Designing a minibinder against a Clostridium arginine repressor

A tryptophan, with its broad, flat indole ring, was the most distinctive residue at this site on the arginine repressor from Clostridium. It sat on a beta strand, with other strands, loops and helices around it. The binder was a helical miniprotein of 84 residues.

The target sequence: MYYINSKQEKILESINKFGCMTYDQIKKLNKISDLDKQIKTLIRQRKLKVIQDNIYVPIGIREVNRKILKAIDIYIYLISADKEISIEWCTLNKFPFEMSFFRNGKVFDVAVIESGEELIYSAAINRSTAERIIIVIDNEDQIEKIKINEKVKYCTVKDGAVIFL

The starting binder: GDDEEEEEDEEQIEEYEEEIEELIEEIISLAEGHPKLLFEFRRTLRRLRSSDGSGSKKGKRRKLYKILIFARWFLDELKRLLGQ

Predicted structure:
């Protein structure tokens, strides 16, 4: 392993944890004043790469699950200073959820439902064990098509901006 | 969830229990020589196992799901820490 500094370790930990991140997401989660320099060094050293213009991934990744990017935005929104939500940890999850986080002995599950996926995701979520569900949608018209038995919270994510409905 | 879904709960309970056992075995093996990490794992696992142990299958399924998510997370963090 090449020597990497503590700033670079933080960047790589984040990207390896989620599998993909945008520059803005890396910036929001890591308080690094010279982030541009650190990322350029990591790319030059072939520790990470950029795909599709703005998505940073570990070496060897050819495709990204863009739903994870929206789930990361939910995580960032929740831990922001404005919201002061204490999250003990978060981790990727399996279909129908992209991410789960743990707070005060409770699991919160995030699902990202794109237009046309409402019935498939509704059925999968209803078979799941999830209790505290955040549903990311593209537009409010989807809500009437989503048939989930548990009470859920809907939100949209546009350009990193999270709005709960 | 109504009464007709209790057989799905049992099937999921069995699946969760099996995966949890495999995860615990892997975590213990990987954390050999790291007693503080193993202590933290066992302490949290004990707390989750003792919480909300309702007699219903739905309540048991929910408890096992929490344990499963914790164990998956802990194994992933352990692998990152140990360079695997």
């Amino acid at each position: 392993m090449y020597y990497i500094n503590s700033k670079q370790e933080k960047i790589l930990e984040s990207i390896n944890k989620f599998g993909c991140m945008t520059y803005d997401q890396i910036k929001k989660l890591n308080k690094i004043s010279d982030l541009d320099k650190q990322i350029k060094t990591l790319i030059r050293q072939r520790k990470l790469k950029v795909i599709q213009d703005n998505i940073y991934v570990p070496i060897g990744i050819r495709e990204v699950n863009r739903k994870i990017l929206k789930a990361i935005d939910i995580y960032i929104y929740l831990i922001s200073a404005d919201k002061e939500i204490s999250i003990e940890w978060c981790t990727l999850n399996k279909f129908p959820f992209e991410m789960s986080f743990f707070r005060n002995g409770k699991v919160f599950d995030v699902a990202v439902i794109e237009s046309g996926e409402e019935l498939i995701y509704s059925a999968a979520i209803n078979r799941s064990t999830a209790e505290r569900i955040i549903i990311v949608i593209d537009n409010e018209d989807q809500i009437e098509k989503i048939k989930i038995n548990e009470k859920v919270k809907y939100c949209t994510v546009k350009d990193g901006a999270v709005i709960f409905l | 969830g109504d009464d007709e879904e209790e057989e799905e709960d049992e099937e999921q309970i069995e699946e969760y229990e099996e995966e949890i056992e495999e995860l615990i075995e892997e975590i213990i093996s990987l954390a050999e020589g790291h007693p503080k990490l193993l202590f933290e794992f066992r302490r949290t696992l004990r707390r989750l196992r003792s919480s909300d142990g309702s007699g219903s299958k739905k309540g048991k399924r929910r408890k096992l799901y929490k344990i499963l998510i914790f164990a998956r997370w802990f194994l992933d963090e352990l692998k990152r820490l140990l360079g695997q």

Every structure and outcome here came from computation, and none was measured at the bench. A script chose the swaps, all in the binder, and each mutant was compared with the parent sequence, meaning the best design up to that point. The starting binder could not be placed on the target with confidence, so we began without any reliable contacts.

Mutant 1. Y65L and W73Q replaced two aromatic residues on the binder's third helix, neither with a known partner. The modelled interface deteriorated, and the binder's position remained uncertain. Losing the rings may have removed useful packing surface, but the effects of the two swaps could not be separated.

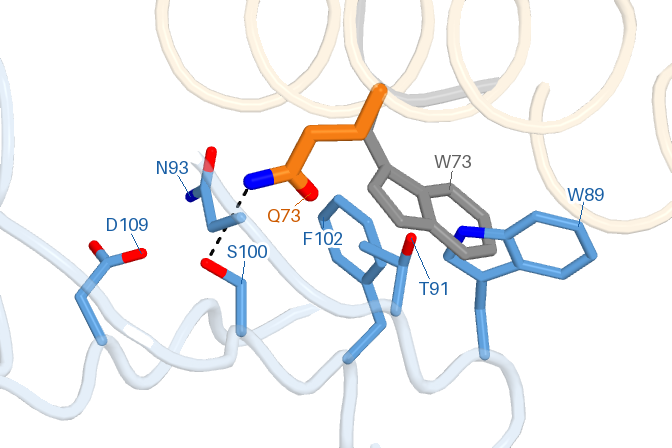
W73Q near target Trp89, Thr91 and Phe102, with the old binder laid onto the new pose, the old side chain gray, the new one orange and target residues blue. Only one of the repeated predictions is pictured each time, with dashes for its possible hydrogen bonds; the discussion ignores those that don't recur across predictions.

Mutant 2. Y65V and F70M put a short branched side chain and a flexible one in place of two rings on that same helix. The result was a predicted loss. This mutant could not be placed reliably either, leaving no contacts to explain the result.

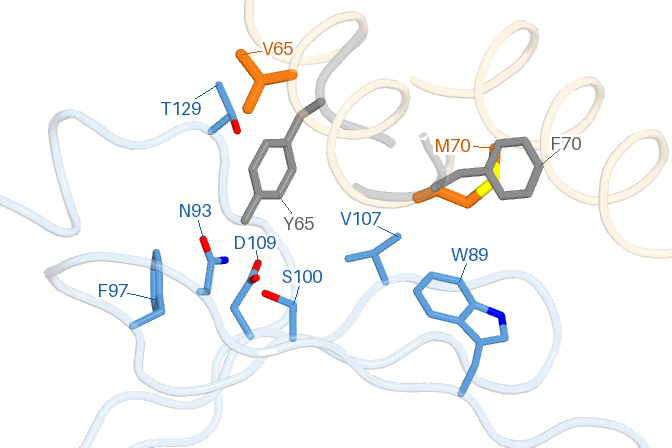
Y65V and F70M, with target residues including Trp89, Val107 and Asp109.

Mutant 3. R62Y and R80V removed two positive charges from the third helix, again at positions with no established contacts. The modelled interface was about as good as before, and the parent sequence stayed. There was a pose to examine, though: Tyr62 hydrogen-bonded to the backbone of target Val107 and lay against target Thr129 and Glu131, while Val80 touched target Glu13. These contacts brought no net advantage.

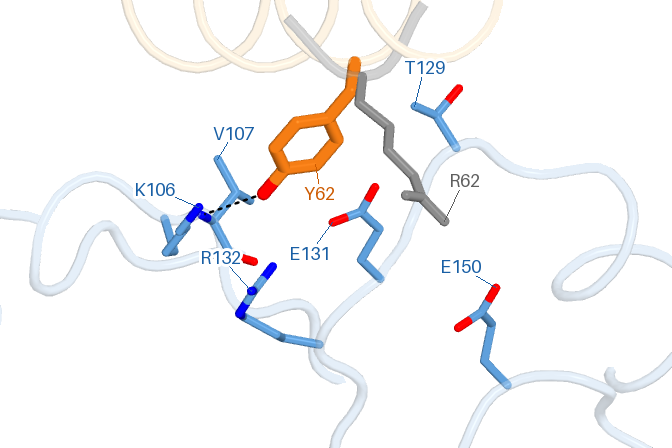
R62Y, with target residues including Val107, Thr129 and Glu131.

Mutant 4. E77Q turned a third-helix glutamate, whose surroundings were still unknown, into a neutral amide of similar size. The modelled interface deteriorated. With no dependable pose for either design, the cause remained open.

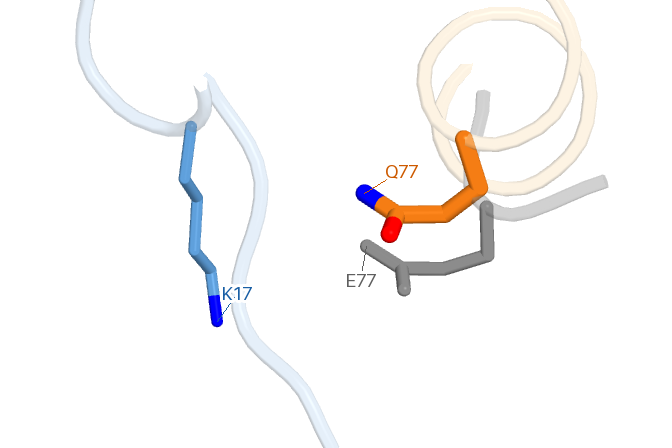
E77Q and target Lys17.

Mutant 5. K58V exchanged a long, charged side chain near the start of the third helix, as yet without a known partner, for a short hydrophobic one. Neither a gain nor a loss was predicted. Val58 made no lasting contact with the target, and the swap was left behind.

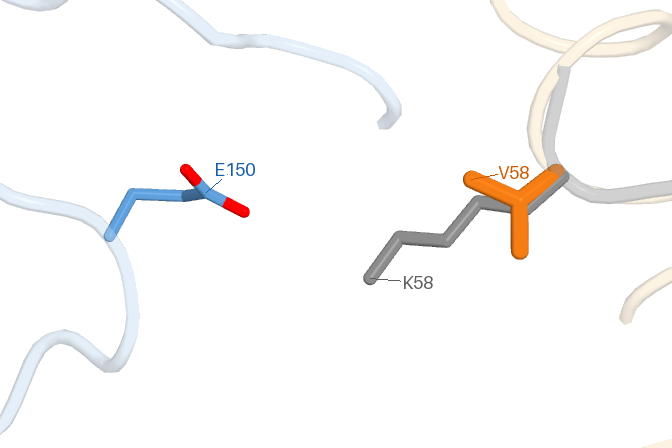
K58V and target Glu150.

Mutant 6. R61W and F70V added a large ring at one position of the third helix and removed a ring at another, still in the unplaced starting binder. A predicted loss followed. No trustworthy pose emerged, and either swap could have been responsible.

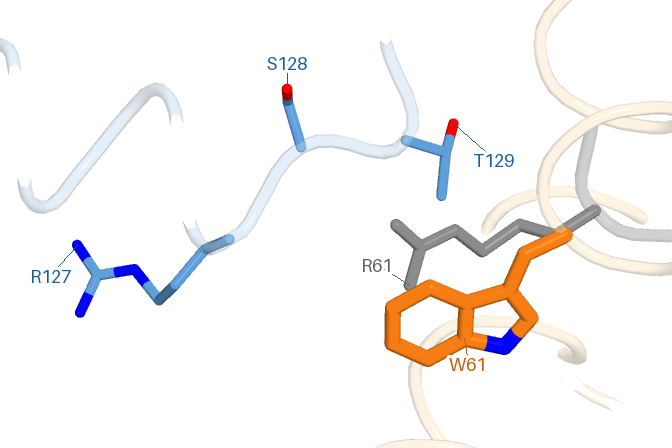
R61W, with target Arg127, Ser128 and Thr129.

Mutant 7. L48V shortened a leucine on the second helix, and Y65H gave the third helix a smaller, more polar ring; neither old residue had a defined contact. The modelled interface deteriorated, with the placement still unresolved. Every mutant lacking Tyr65 had fared worse, which hinted that it mattered, although each also carried another swap.

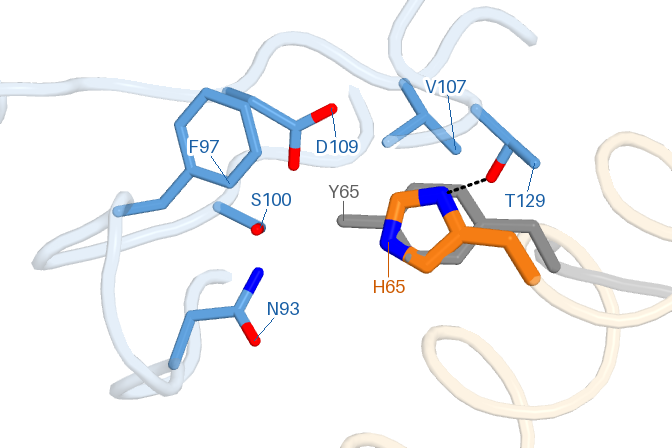
Y65H, with target residues including Asn93, Val107, Asp109 and Thr129.

Mutant 8. K66R kept the positive charge at another third-helix position with no known partner, but replaced the amine with a guanidinium group. The modelled interface improved, and this became the parent sequence. Arg66 packed against target Phe102 and Val107 and formed a salt bridge with target Glu131. Arginine's longer reach and flat tip probably let it cover hydrophobic surface and meet the carboxylate at the same time.

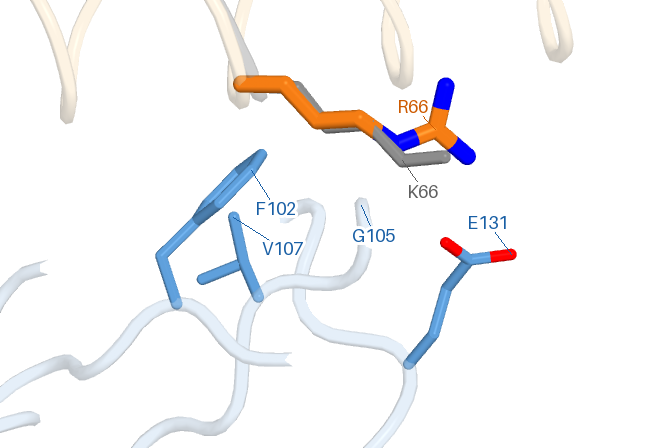
K66R, with target Phe102, Gly105, Val107 and Glu131.

Mutant 9. W73Y changed a third-helix tryptophan that, in the new parent sequence, rested on target Trp89 and Thr91. The predicted gain was large, and the swap was carried forward. Tyr73 rested on the same residues, while on the binder's second helix Arg47 gained a salt bridge with target Glu88. Perhaps the smaller ring preserved aromatic packing while letting the helices settle better, though the contacts alone hardly explained so large an effect.

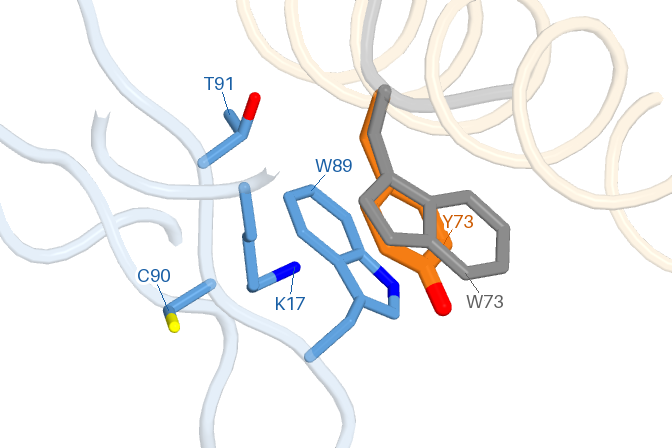
W73Y, with target Lys17, Trp89, Cys90 and Thr91.

Mutant 10. I69L and E77K came together on the third helix. Ile69 had packed against target Trp89 and Val107, and Glu77 had formed a salt bridge with target Lys17. The modelled interface improved, and both swaps entered the parent sequence. Leu69 kept the same partners, whereas Lys77 had no persistent one. Elsewhere in the binder, Arg66 renewed its packing on target Phe102, and Arg80 paired with target Glu13 and shed a close approach to the positive charge of target Lys17. Leucine may have fitted better, or lysine may have redirected Arg80; neither swap was tested alone.

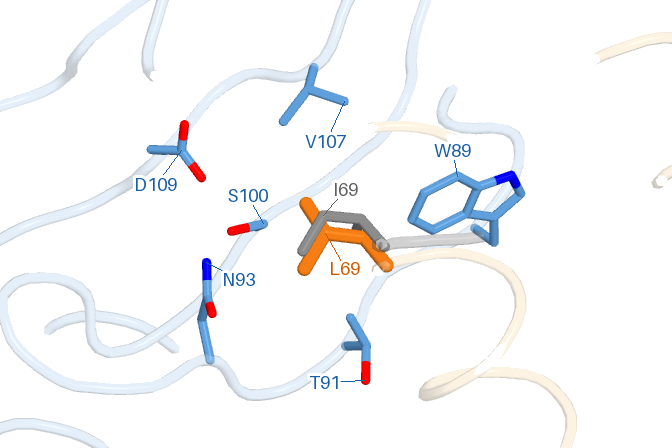
I69L, with target residues including Trp89, Thr91 and Val107.

Mutant 11. L48Y enlarged the second-helix leucine that lay against target Phe102. The modelled interface was essentially unchanged in quality, so leucine stayed. Tyr48 kept that contact and hydrogen-bonded to target Glu88 and Trp89. However, binder Arg66 lost its salt bridge with target Glu131, binder Leu69 left target Val107, and binder Arg80 approached the like charge of target Lys17. The additions and the costs apparently cancelled.

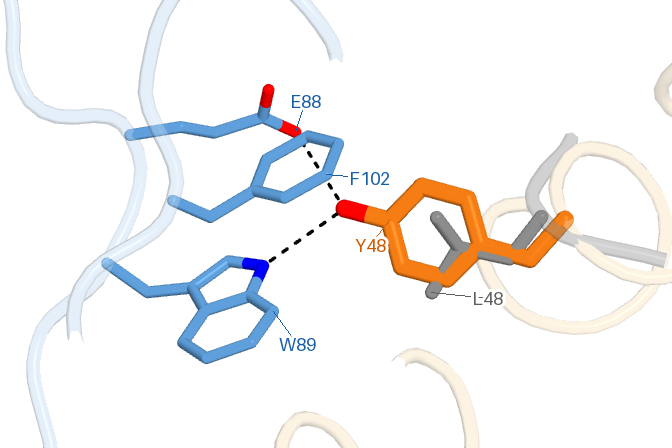
L48Y, with target Glu88, Trp89 and Phe102.

Mutant 12. F70E put a carboxylate in place of the third-helix phenylalanine that packed against target Trp89. Here the predicted loss was large. Glu70 still touched Trp89 and even hydrogen-bonded to it, but binder Arg47 and Arg66 lost their salt bridges with target Glu88 and Glu131. Binder Leu48 also came off target Phe102, and binder Arg80 neared target Lys17. A hydrogen bond was probably poor compensation for a large hydrophobic ring, a reading consistent with the earlier paired mutants carrying methionine or valine here.

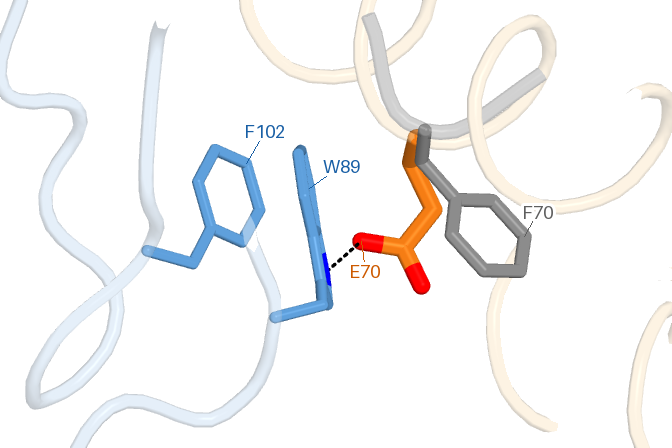
F70E, with target Trp89 and Phe102.

Mutant 13. R80N shortened an arginine near the end of the third helix, which had formed a salt bridge with target Glu13 and leaned on target Asn16 and Lys17. The modelled interface held steady, and the parent sequence was retained. Asn80 touched Glu13 and Asn16, hydrogen-bonding to the backbone of the former and also to the latter. Binder Glu19 gained a salt bridge with target Lys94, and binder Leu69 reached target Thr91 and Ser100. Together with the earlier mutant containing valine here, this suggested a tolerant position.

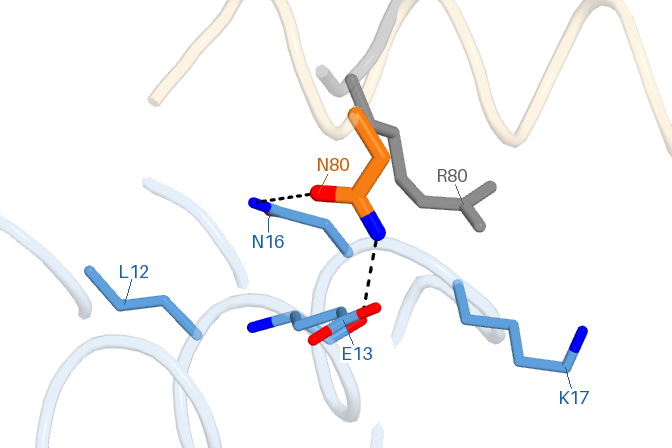
R80N, with target Leu12, Glu13, Asn16 and Lys17.

Mutant 14. L69Y introduced an aromatic ring where the binder's leucine had nestled against target Trp89 and Val107. The modelled interface deteriorated sharply, and the binder could no longer be placed with confidence. Since isoleucine and leucine had both been accommodated, the likely explanation was that tyrosine was too bulky, or its hydroxyl too polar, for this spot.

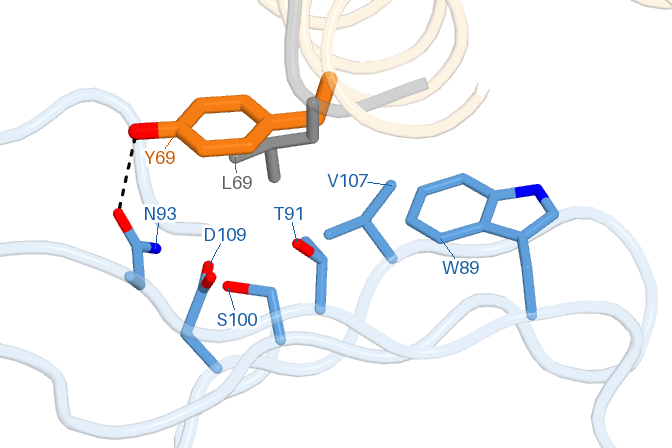
L69Y, with target residues including Trp89, Ser100 and Val107.

Mutant 15. R66N substituted a short neutral amide for the arginine that covered target Phe102 and Val107 and paired with target Glu131, despite lying near the positive target Lys106. A large predicted loss resulted. Asn66 kept only the Val107 contact. Farther away, binder Tyr16 lost its packing on target Thr129, and binder Arg72 its hydrogen bond to target Asn93. Asparagine lacked both reach and charge, and the earlier comparison with lysine suggested that charge alone was not enough.

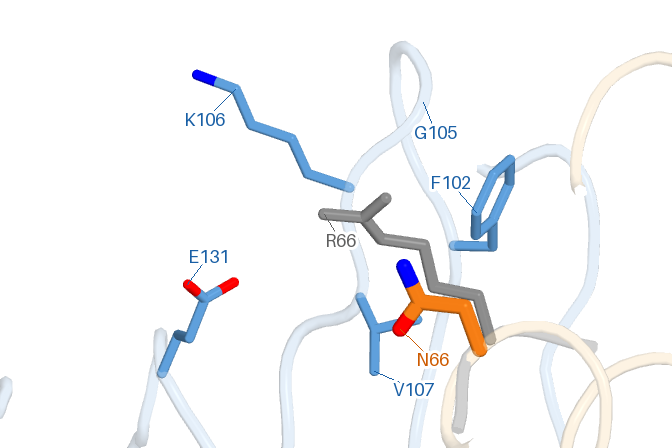
R66N, with target residues including Phe102, Val107 and Glu131.

Mutant 16. R62Q and Y73E altered two third-helix contacts. Arg62 had packed against target Thr129 and Glu131 and formed salt bridges with target Glu131 and Glu150, while Tyr73 had covered target Trp89 and Thr91. The modelled interface deteriorated greatly, and no reliable pose survived. Losing the ring at 73 was a plausible cause, echoing the mutant with glutamine there, but the lost charge at 62 could also have contributed.

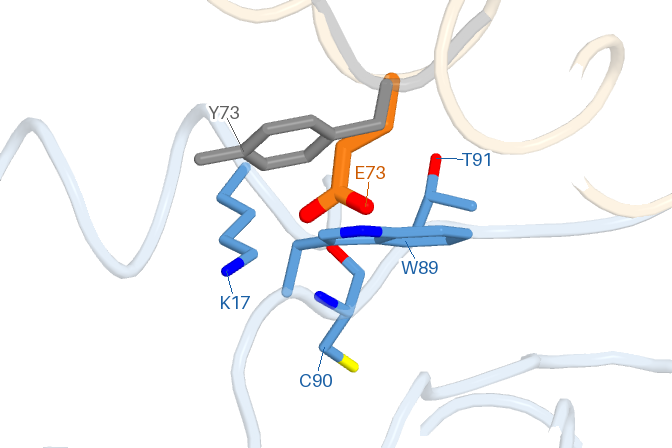
Y73E near target Lys17, Trp89 and Thr91, with the mutant laid onto the parent sequence's pose.

Mutant 17. S29R placed a long, positive side chain on the first helix, where serine had made no regular contact with the target. The predicted outcome was a draw. Arg29 found no steady partner either, presumably because it lay away from the interface, and the swap was not kept.

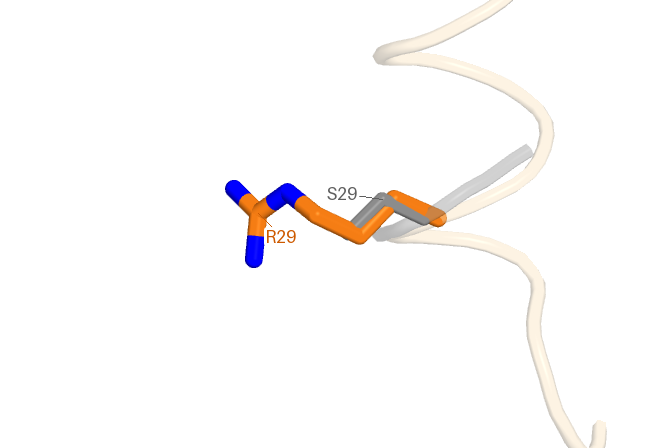
S29R, with no target residue near enough to be drawn.

The best design overall was mutant 10, which carried K66R, I69L, W73Y and E77K. Its modelled interface was far better than that of the starting binder, and was predicted with confidence.

The final binder: GDDEEEEEDEEQIEEYEEEIEELIEEIISLAEGHPKLLFEFRRTLRRLRSSDGSGSKKGKRRKLYRILLFARYFLDKLKRLLGQ

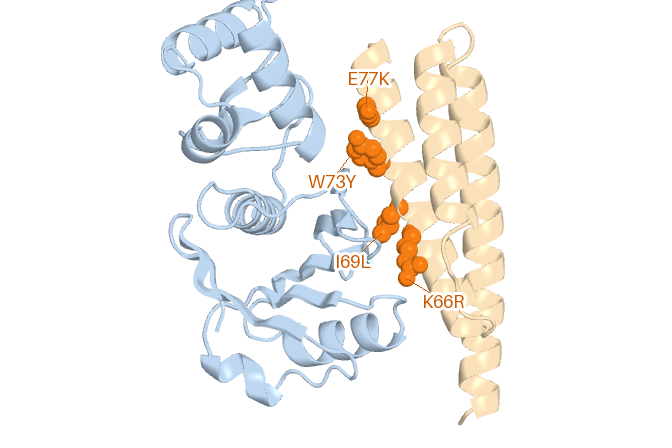
The whole final complex, with the target pale blue, the binder pale orange and the side chains that differ from the start as orange spheres.

So what did this target want from a binder? The predictions favored a helix laying hydrophobic side chains across the target's Trp89, Thr91, Phe102 and Val107. On the binder, that meant a leucine-sized aliphatic residue at 69, phenylalanine at 70, and tyrosine in preference to tryptophan at 73, supported by Leu48 from the second helix. At 66 they favored arginine, which could both pack on this surface and reach target Glu131.

Polar contacts surrounded that core, although their individual value was less certain. Binder Tyr65 hydrogen-bonded to target Asn93 and Asp109 while packing on Val107 and Thr129. The binder's positive residues met the target's glutamates: Arg47 with Glu88, Lys58 with Glu150, and Arg62 with Glu131 and Glu150. Binder Tyr16 and Arg61 hydrogen-bonded to target Thr129, binder Arg72 did so to target Asn93, and binder Glu8 paired with target Arg127. Binder positions 29 and 80 appeared forgiving.

The predictions argued against tyrosine's bulk at 69, a carboxylate at 70 and a short neutral side chain at 66, and, more tentatively, against giving up the aromatic residues at 65 and 73. An extra hydrogen bond brought no predicted gain when it came at the expense of existing packing and salt bridges.